# Mutational analysis of a nanobody designed against a molybdopterin synthase sulfur carrier subunit

The target is the sulfur carrier subunit of molybdopterin synthase from Hyphomicrobiales, a small protein that delivers sulfur during molybdenum cofactor biosynthesis. The binding site spans a largely hydrophobic sheet face, its neighbouring loops and helix, and the C-terminal tail. The binder is a nanobody (VHH).

Target sequence: MKIIFFAKIREIIGKEEENIAFPENVRTVNDMLSFLKEYNKIYYNVFENYDFLIACDEELVDMDYNISKTKEIAIFPPVTGG

Starting nanobody sequence: QVQLQESGGGLVQPGGSLRLSCAASGDISKFPMMGWYRQSPGKQRELVATIIIEGGKEHVYSVKGRFTISRENAKNAWYLQMNSLKPEDTGVYYCHAQDDSGESSWGQGTQVTVSS

Numbering is sequential along each chain and follows no antibody scheme. All structures and binding changes described here are computed from predicted interfaces, and none is measured.

In the starting complex, nanobody CDR2 and framework residues cover the sheet around target F6 and F76, with target R10 on the adjacent helix. Nanobody Y37, H96 and W106 gather around target V79 in the tail. Each candidate is made from the best design so far, called the incumbent, and is compared with it.

## CDR2 and the sheet face

When E54D is introduced into the starting design, predicted binding to the target improves. Both glutamate and aspartate at this CDR2 position pack against target F6 and form a salt bridge with target R10, so the contacts alone do not explain the gain. Aspartate is one methylene shorter and may hold the same partners with less conformational freedom to lose. The candidate becomes the incumbent.

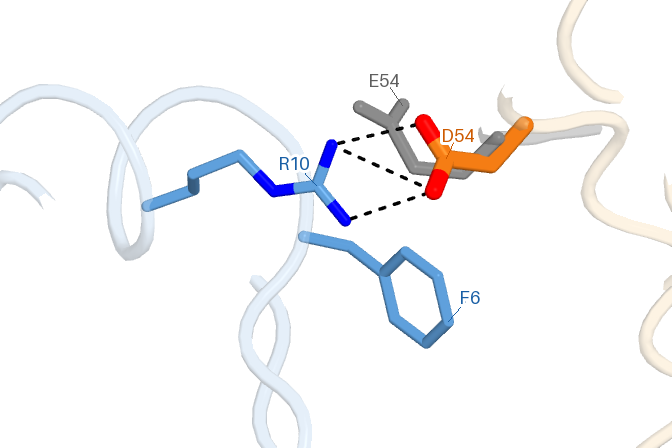
E54D beside target F6 and R10, with the old side chain in gray, the new one in orange and target residues in blue. These views use one predicted model apiece and draw its polar contacts as dashes; the text follows the consensus of the predictions, so the two can differ.

For D54E/E103Q, the computed result is a loss of binding relative to the incumbent. The restored glutamate keeps the F6 and R10 contacts but also lies near target E16, a like charge, and nanobody T50 loses its packing on target F76. CDR3 position 103 has no stable contact in either form. Repulsion at the longer side chain is a plausible cause, although the two mutations are not separated here. The incumbent is retained.

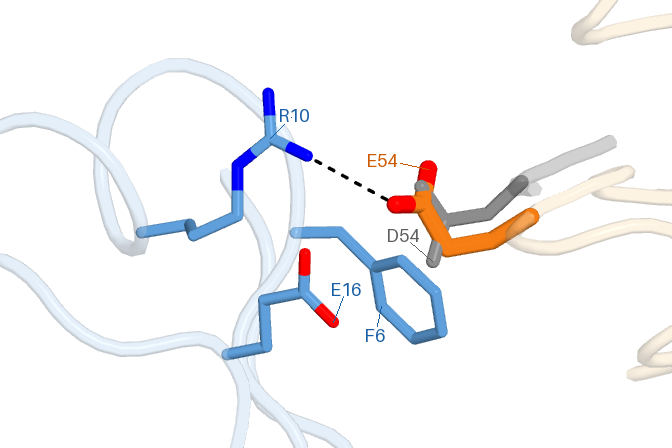
D54E with target F6, R10 and E16.

The T50Y variant is predicted to bind the target more weakly. Threonine at this CDR2 position packs against target F76, whereas tyrosine only grazes F76 and V79. The larger ring apparently cannot settle where the compact threonine sits, and the mutation is dropped.

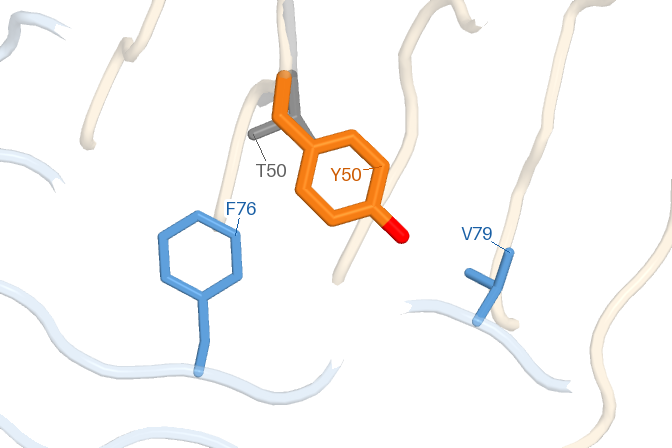
T50Y with target F76 and V79.

Following H59L, the nanobody is expected to bind far more weakly. H59, in CDR2, packs against target F6, and with leucine in its place the complex cannot be modelled with confidence. The flat, polar imidazole may offer a fit that a branched aliphatic group cannot reproduce, but there is no reliable structure in which to check this. Histidine stays.

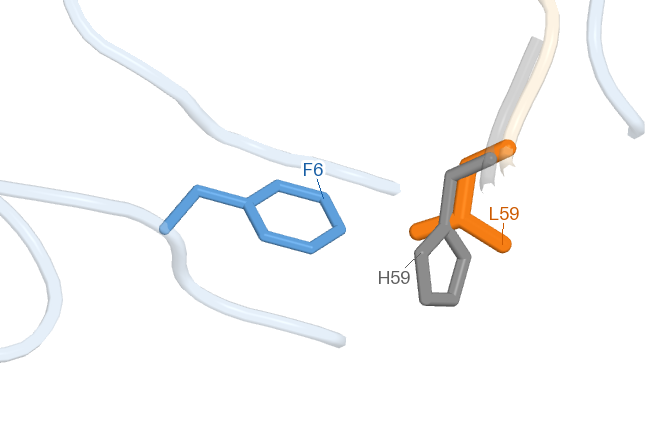
H59L with target F6.

When T50S is introduced into the incumbent, predicted binding is greatly weakened. Serine keeps the hydroxyl of threonine but lacks its methyl group, and it no longer makes a stable contact with target F76 or any other target residue. Together with the tyrosine result, this suggests that position 50 needs some nonpolar bulk within a narrow size range. Threonine is kept.

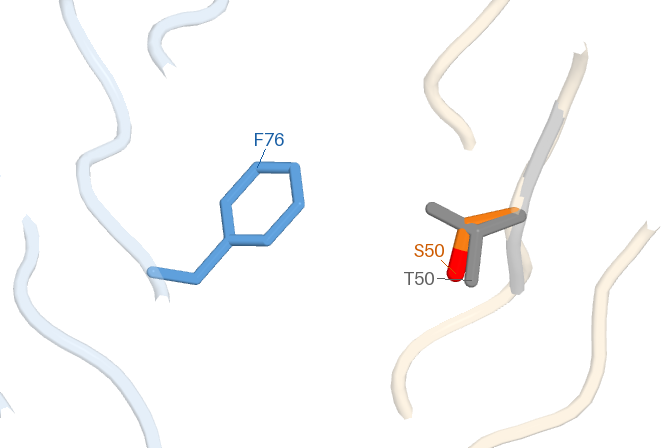
T50S with target F76.

## CDR3 and the target's tail

The paired CDR3 mutations H96F/Q98Y give a gain in computed binding over the incumbent. F96 packs on target V79 as the histidine did, and Y98 reaches V79 where glutamine had no stable partner. M33 in nanobody CDR1 also comes to rest on V79, while T50 loses contact with target F76. A more hydrophobic enclosure of the valine is a reasonable explanation, but this comparison cannot divide the credit between the mutations. Both are carried forward.

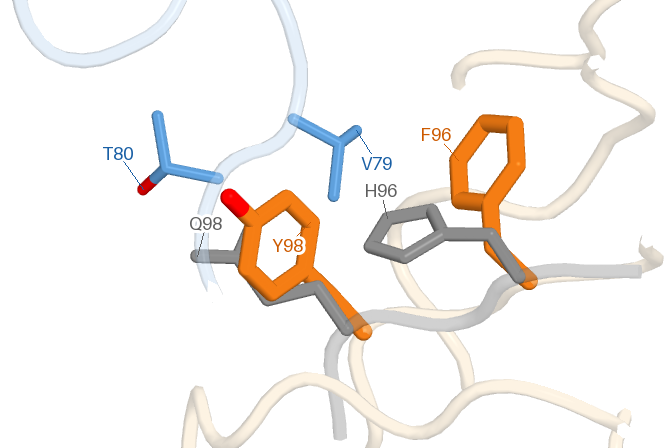
H96F/Q98Y with target V79 and T80.

Overall, the Y98E variant is predicted to bind about as well as the incumbent. Glutamate gives up the tyrosine's packing on target V79 and finds no stable partner, while nanobody T50 regains target F76. Either these changes offset one another or the tyrosine contributes little. The incumbent stands.

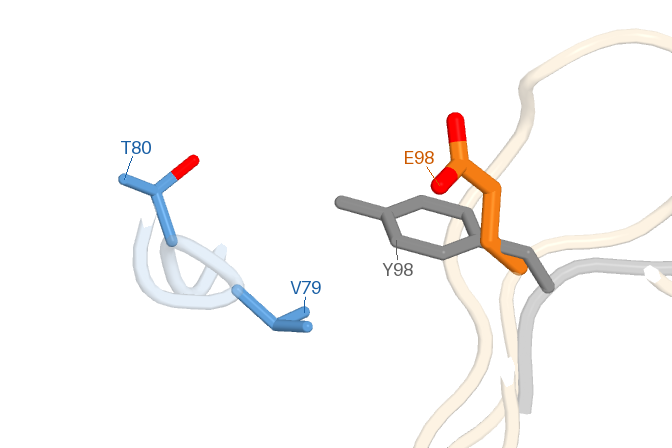
Y98E with target V79 and T80.

Following Y98A, the nanobody binds more strongly in the model. Alanine still packs on target V79 despite having only a methyl group, and the contact between nanobody T50 and target F76 returns. The tyrosine candidate has only the first of these contacts and the glutamate candidate only the second. A small side chain at 98 therefore seems to let the nanobody engage the tail and the sheet together. This candidate becomes the incumbent.

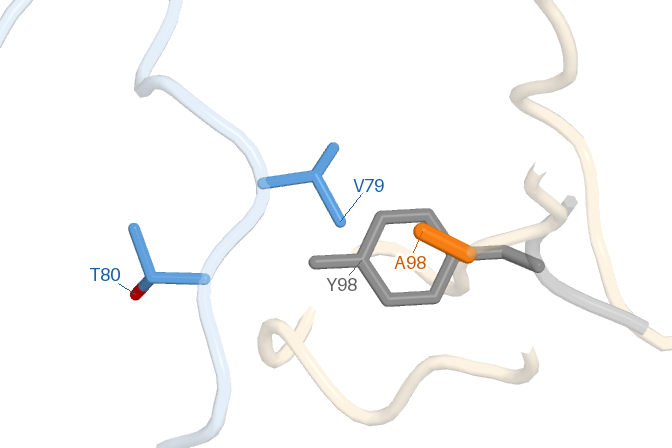
Y98A with target V79 and T80.

When S104H is introduced, predicted binding is essentially unchanged. Serine at this CDR3 position only brushes target V79 and T80, whereas histidine packs on V79 and hydrogen bonds to the T80 backbone. Nanobody A98, however, loses its own contact with V79. The new interactions may simply replace an existing one, and the mutation is not adopted.

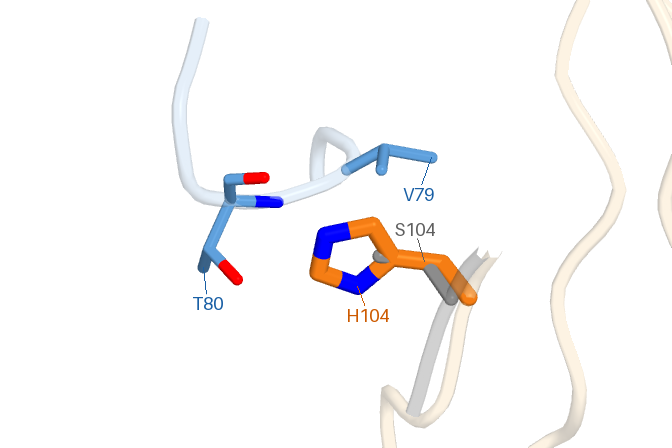
S104H with target V79 and T80.

## CDR1, CDR2 and the surface around F76

For T50Y/H59L, the computed result is a large loss relative to the incumbent. The original residues pack on target F76 and F6, respectively, and the double mutant yields no dependable binding geometry. Each mutation is unfavourable alone in an earlier background, and combining them with the revised CDR3 brings no rescue. Neither is kept.

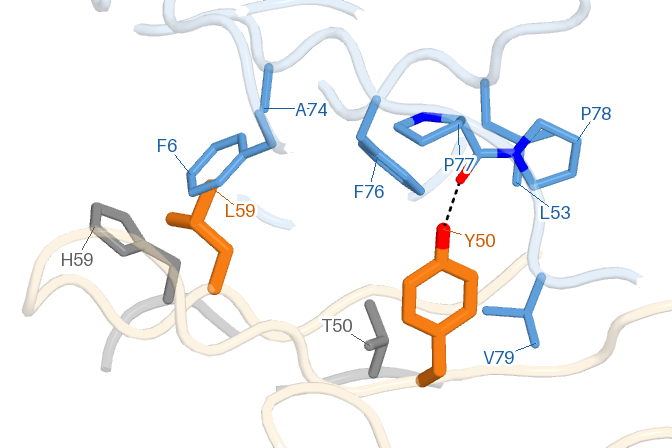
T50Y/H59L with target F6, L53, A74, F76, P77, P78 and V79.

The M33L/A98L variant is expected to bind the target more weakly. Methionine in CDR1 spans target F76 and V79, but the shorter, branched leucine reaches only V79. At 98, leucine loses the V79 contact that alanine makes, so the added bulk brings no added packing. Framework V63 gains a contact with target L60, which evidently does not compensate. Either mutation could account for the loss, and the pair is discarded.

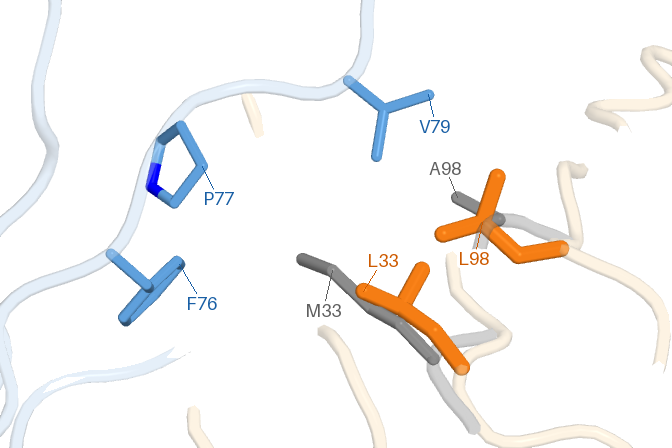
M33L/A98L with target F76, P77 and V79.

Following T50V, the nanobody is predicted to bind about as strongly as before. Valine has nearly the shape of threonine, with a methyl in place of the hydroxyl, and it likewise packs on target F76. Given the losses with serine and tyrosine, the useful feature appears to be a compact, β-branched side chain, with the hydroxyl dispensable. The incumbent keeps T50.

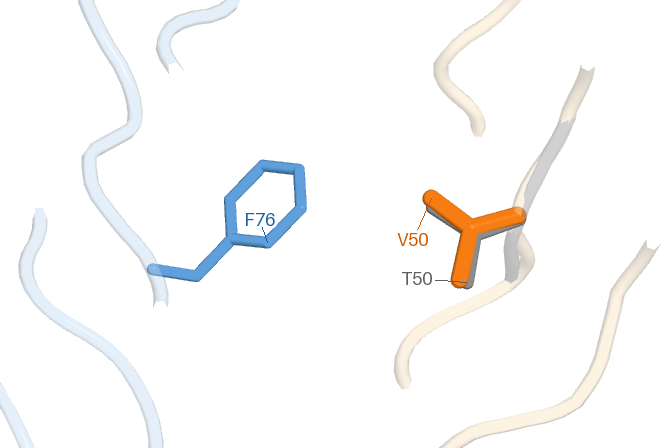
T50V with target F76.

When I52F is introduced into the incumbent, modelled binding is sharply weakened. Isoleucine at this CDR2 position packs against both target F6 and F76. Phenylalanine touches the same two rings, but nanobody D54 loses its packing on F6. The bulkier, rigid side chain may disturb the fit of the surrounding loop even while keeping its own partners. The mutation is rejected.

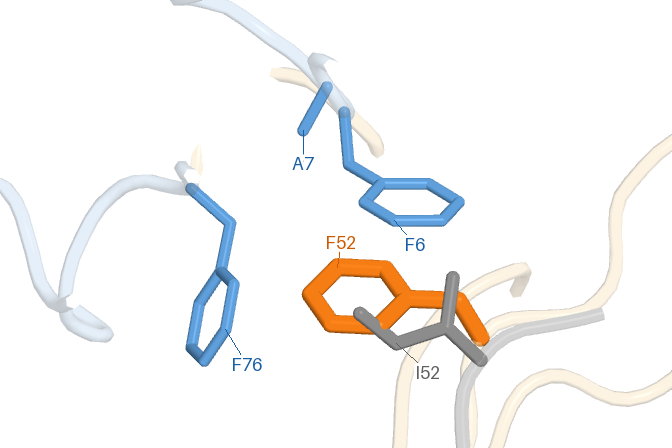
I52F with target F6, A7 and F76.

## The CDR3 side chains around V79

For F96L, the predicted result is weaker binding than the incumbent's. Leucine still packs on target V79, and framework V63 gains a contact with target L60, so the loss is not evident from the contacts. The broad face of phenylalanine may cover the valine more completely than leucine can. F96 is retained.

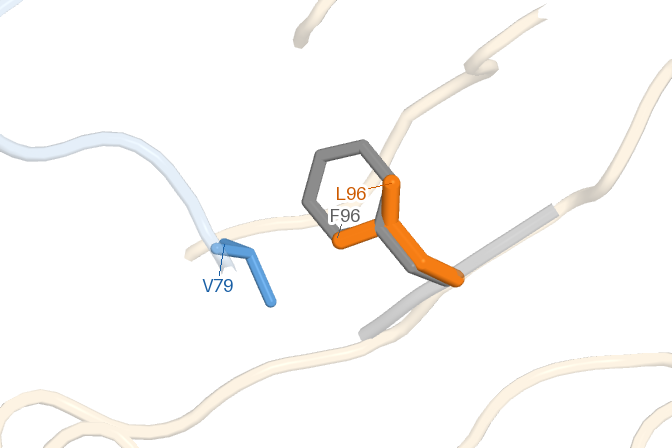
F96L with target V79.

The F96L/S104F variant is computed to bind far more weakly. L96 and F104 both pack on target V79, nanobody V63 touches target L60, and nanobody W106 gains a hydrogen bond to the backbone of target G81. As with S104H, A98 loses its contact with V79. The loss exceeds that of F96L alone, which suggests that a ring at 104 adds a cost in this background, perhaps by crowding the tail. The candidate is set aside.

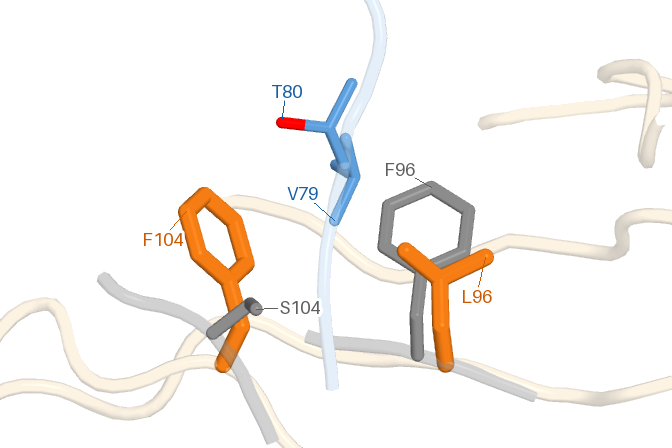
F96L/S104F with target V79 and T80.

Following F96H, which restores the starting residue, predicted binding is much weaker. Histidine still packs on target V79, but nanobody A98 no longer does. This reversion isolates position 96 and supports a real contribution from phenylalanine within the model. Since leucine is nonpolar and histidine is a flat ring, and both fall short, the position appears to favour a side chain with both properties. The incumbent is unchanged.

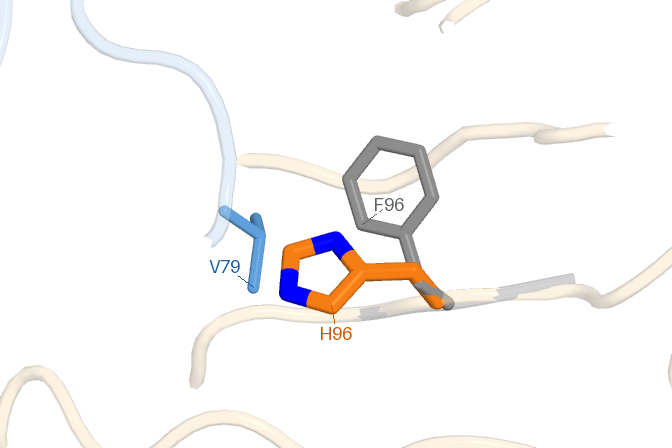
F96H with target V79.

## The edge of the site from F6 to R10

When I52F/D100Q is introduced, computed binding falls steeply. In the incumbent, I52 bridges target F6 and F76, while D100 in CDR3 packs on target A7 and forms a main-chain hydrogen bond with target K8. The double mutant has no reliably modelled complex. Because I52F alone causes a large loss, the effect of D100Q cannot be inferred. Both original residues stay.

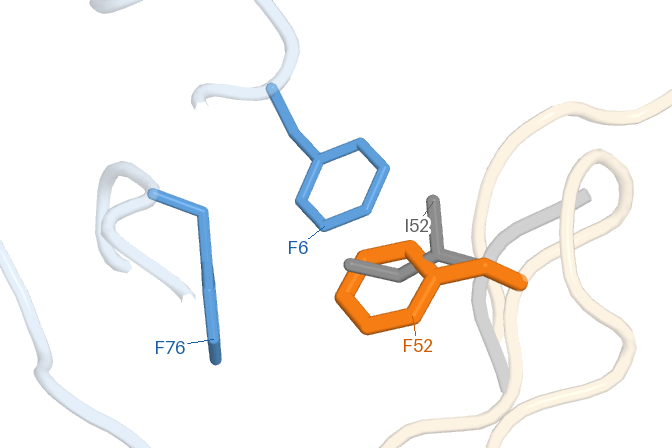
I52F with target F6 and F76, shown with the variant overlaid on the incumbent's pose.

For D54A, the predicted result is approximate parity with the incumbent. Alanine keeps the packing on target F6 but cannot form the salt bridge with target R10, which nanobody D100 now takes up. A charge at 54 thus seems dispensable when another acidic residue can reach the arginine. The result also fits the idea that aspartate's advantage over glutamate comes from its shorter length. D54 is kept.

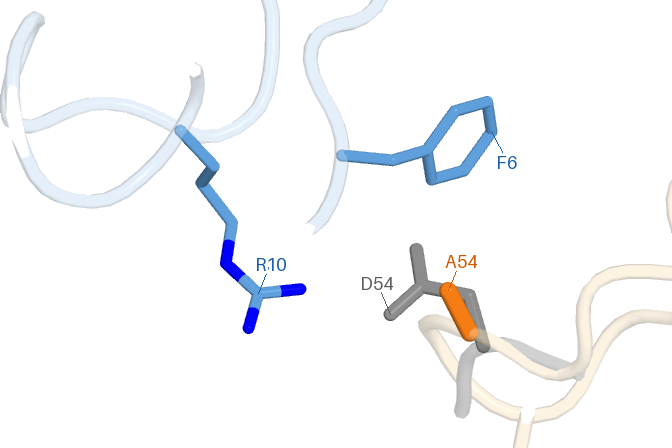
D54A with target F6 and R10.

The I52Y variant is expected to bind the target far more weakly. Tyrosine replaces the isoleucine that packs on target F6 and F76, and no binding arrangement is predicted with confidence. As phenylalanine also fares poorly, the space beside these two target rings probably does not accommodate an aromatic side chain from position 52. The mutation is not carried forward.

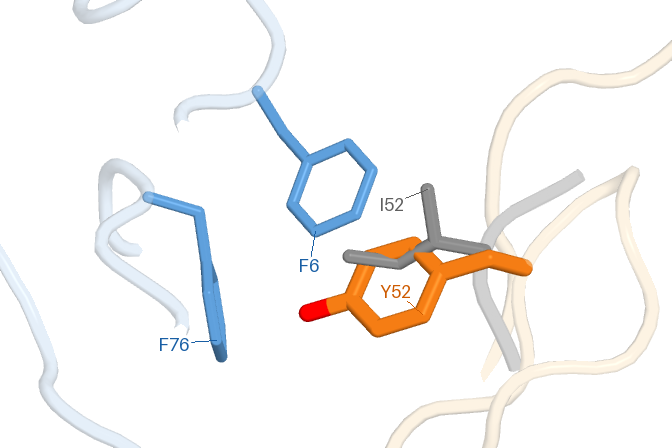
I52Y with target F6 and F76.

## The resulting interface

The best design overall carries E54D/H96F/Q98A relative to the start. It is predicted to bind far more strongly than the starting nanobody, and its interface is modelled with confidence.

Final nanobody sequence: QVQLQESGGGLVQPGGSLRLSCAASGDISKFPMMGWYRQSPGKQRELVATIIIDGGKEHVYSVKGRFTISRENAKNAWYLQMNSLKPEDTGVYYCFAADDSGESSWGQGTQVTVSS

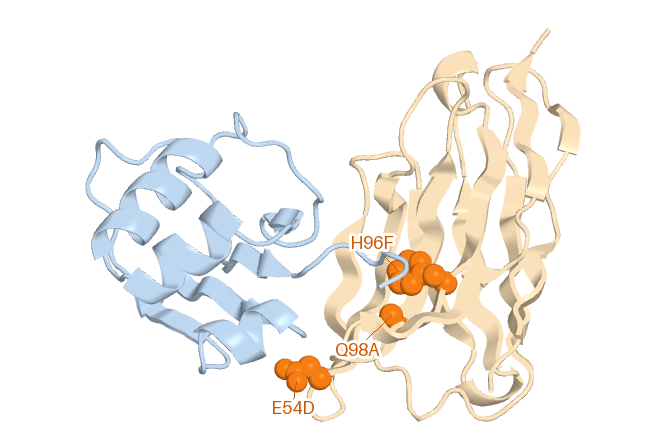
The whole final complex, with the target in pale blue, the nanobody in pale orange and the side chains that differ from the start as orange spheres.

The predictions favour a binder that covers target F6 and F76 while enclosing target V79. On the sheet, they favour a compact β-branched residue at nanobody position 50 (threonine or valine), isoleucine at 52 and histidine at 59. Position 54 does best with a short side chain, with an acidic residue at 54 or 100 available to target R10. Around V79, the preferred combination is phenylalanine at 96 and alanine at 98, alongside M33, which also reaches target F76.

Framework residues supply much of the remaining modelled interface, although none is mutated here. Nanobody L47 and Y61 pack across the sheet and target L60, and S62 forms main-chain hydrogen bonds with target E58 and L60. Nanobody Y37 and W106 pack on V79, with Y37 also hydrogen bonding to its backbone.

The predictions argue against aromatic residues at 50 or 52, serine at 50, glutamate at 54, leucine at 59, and leucine or histidine at 96. Larger side chains at 98 or 104 bring no advantage over alanine and serine, even when they touch V79. In these models, the target favours closely fitted side chains that leave neighbouring contacts intact.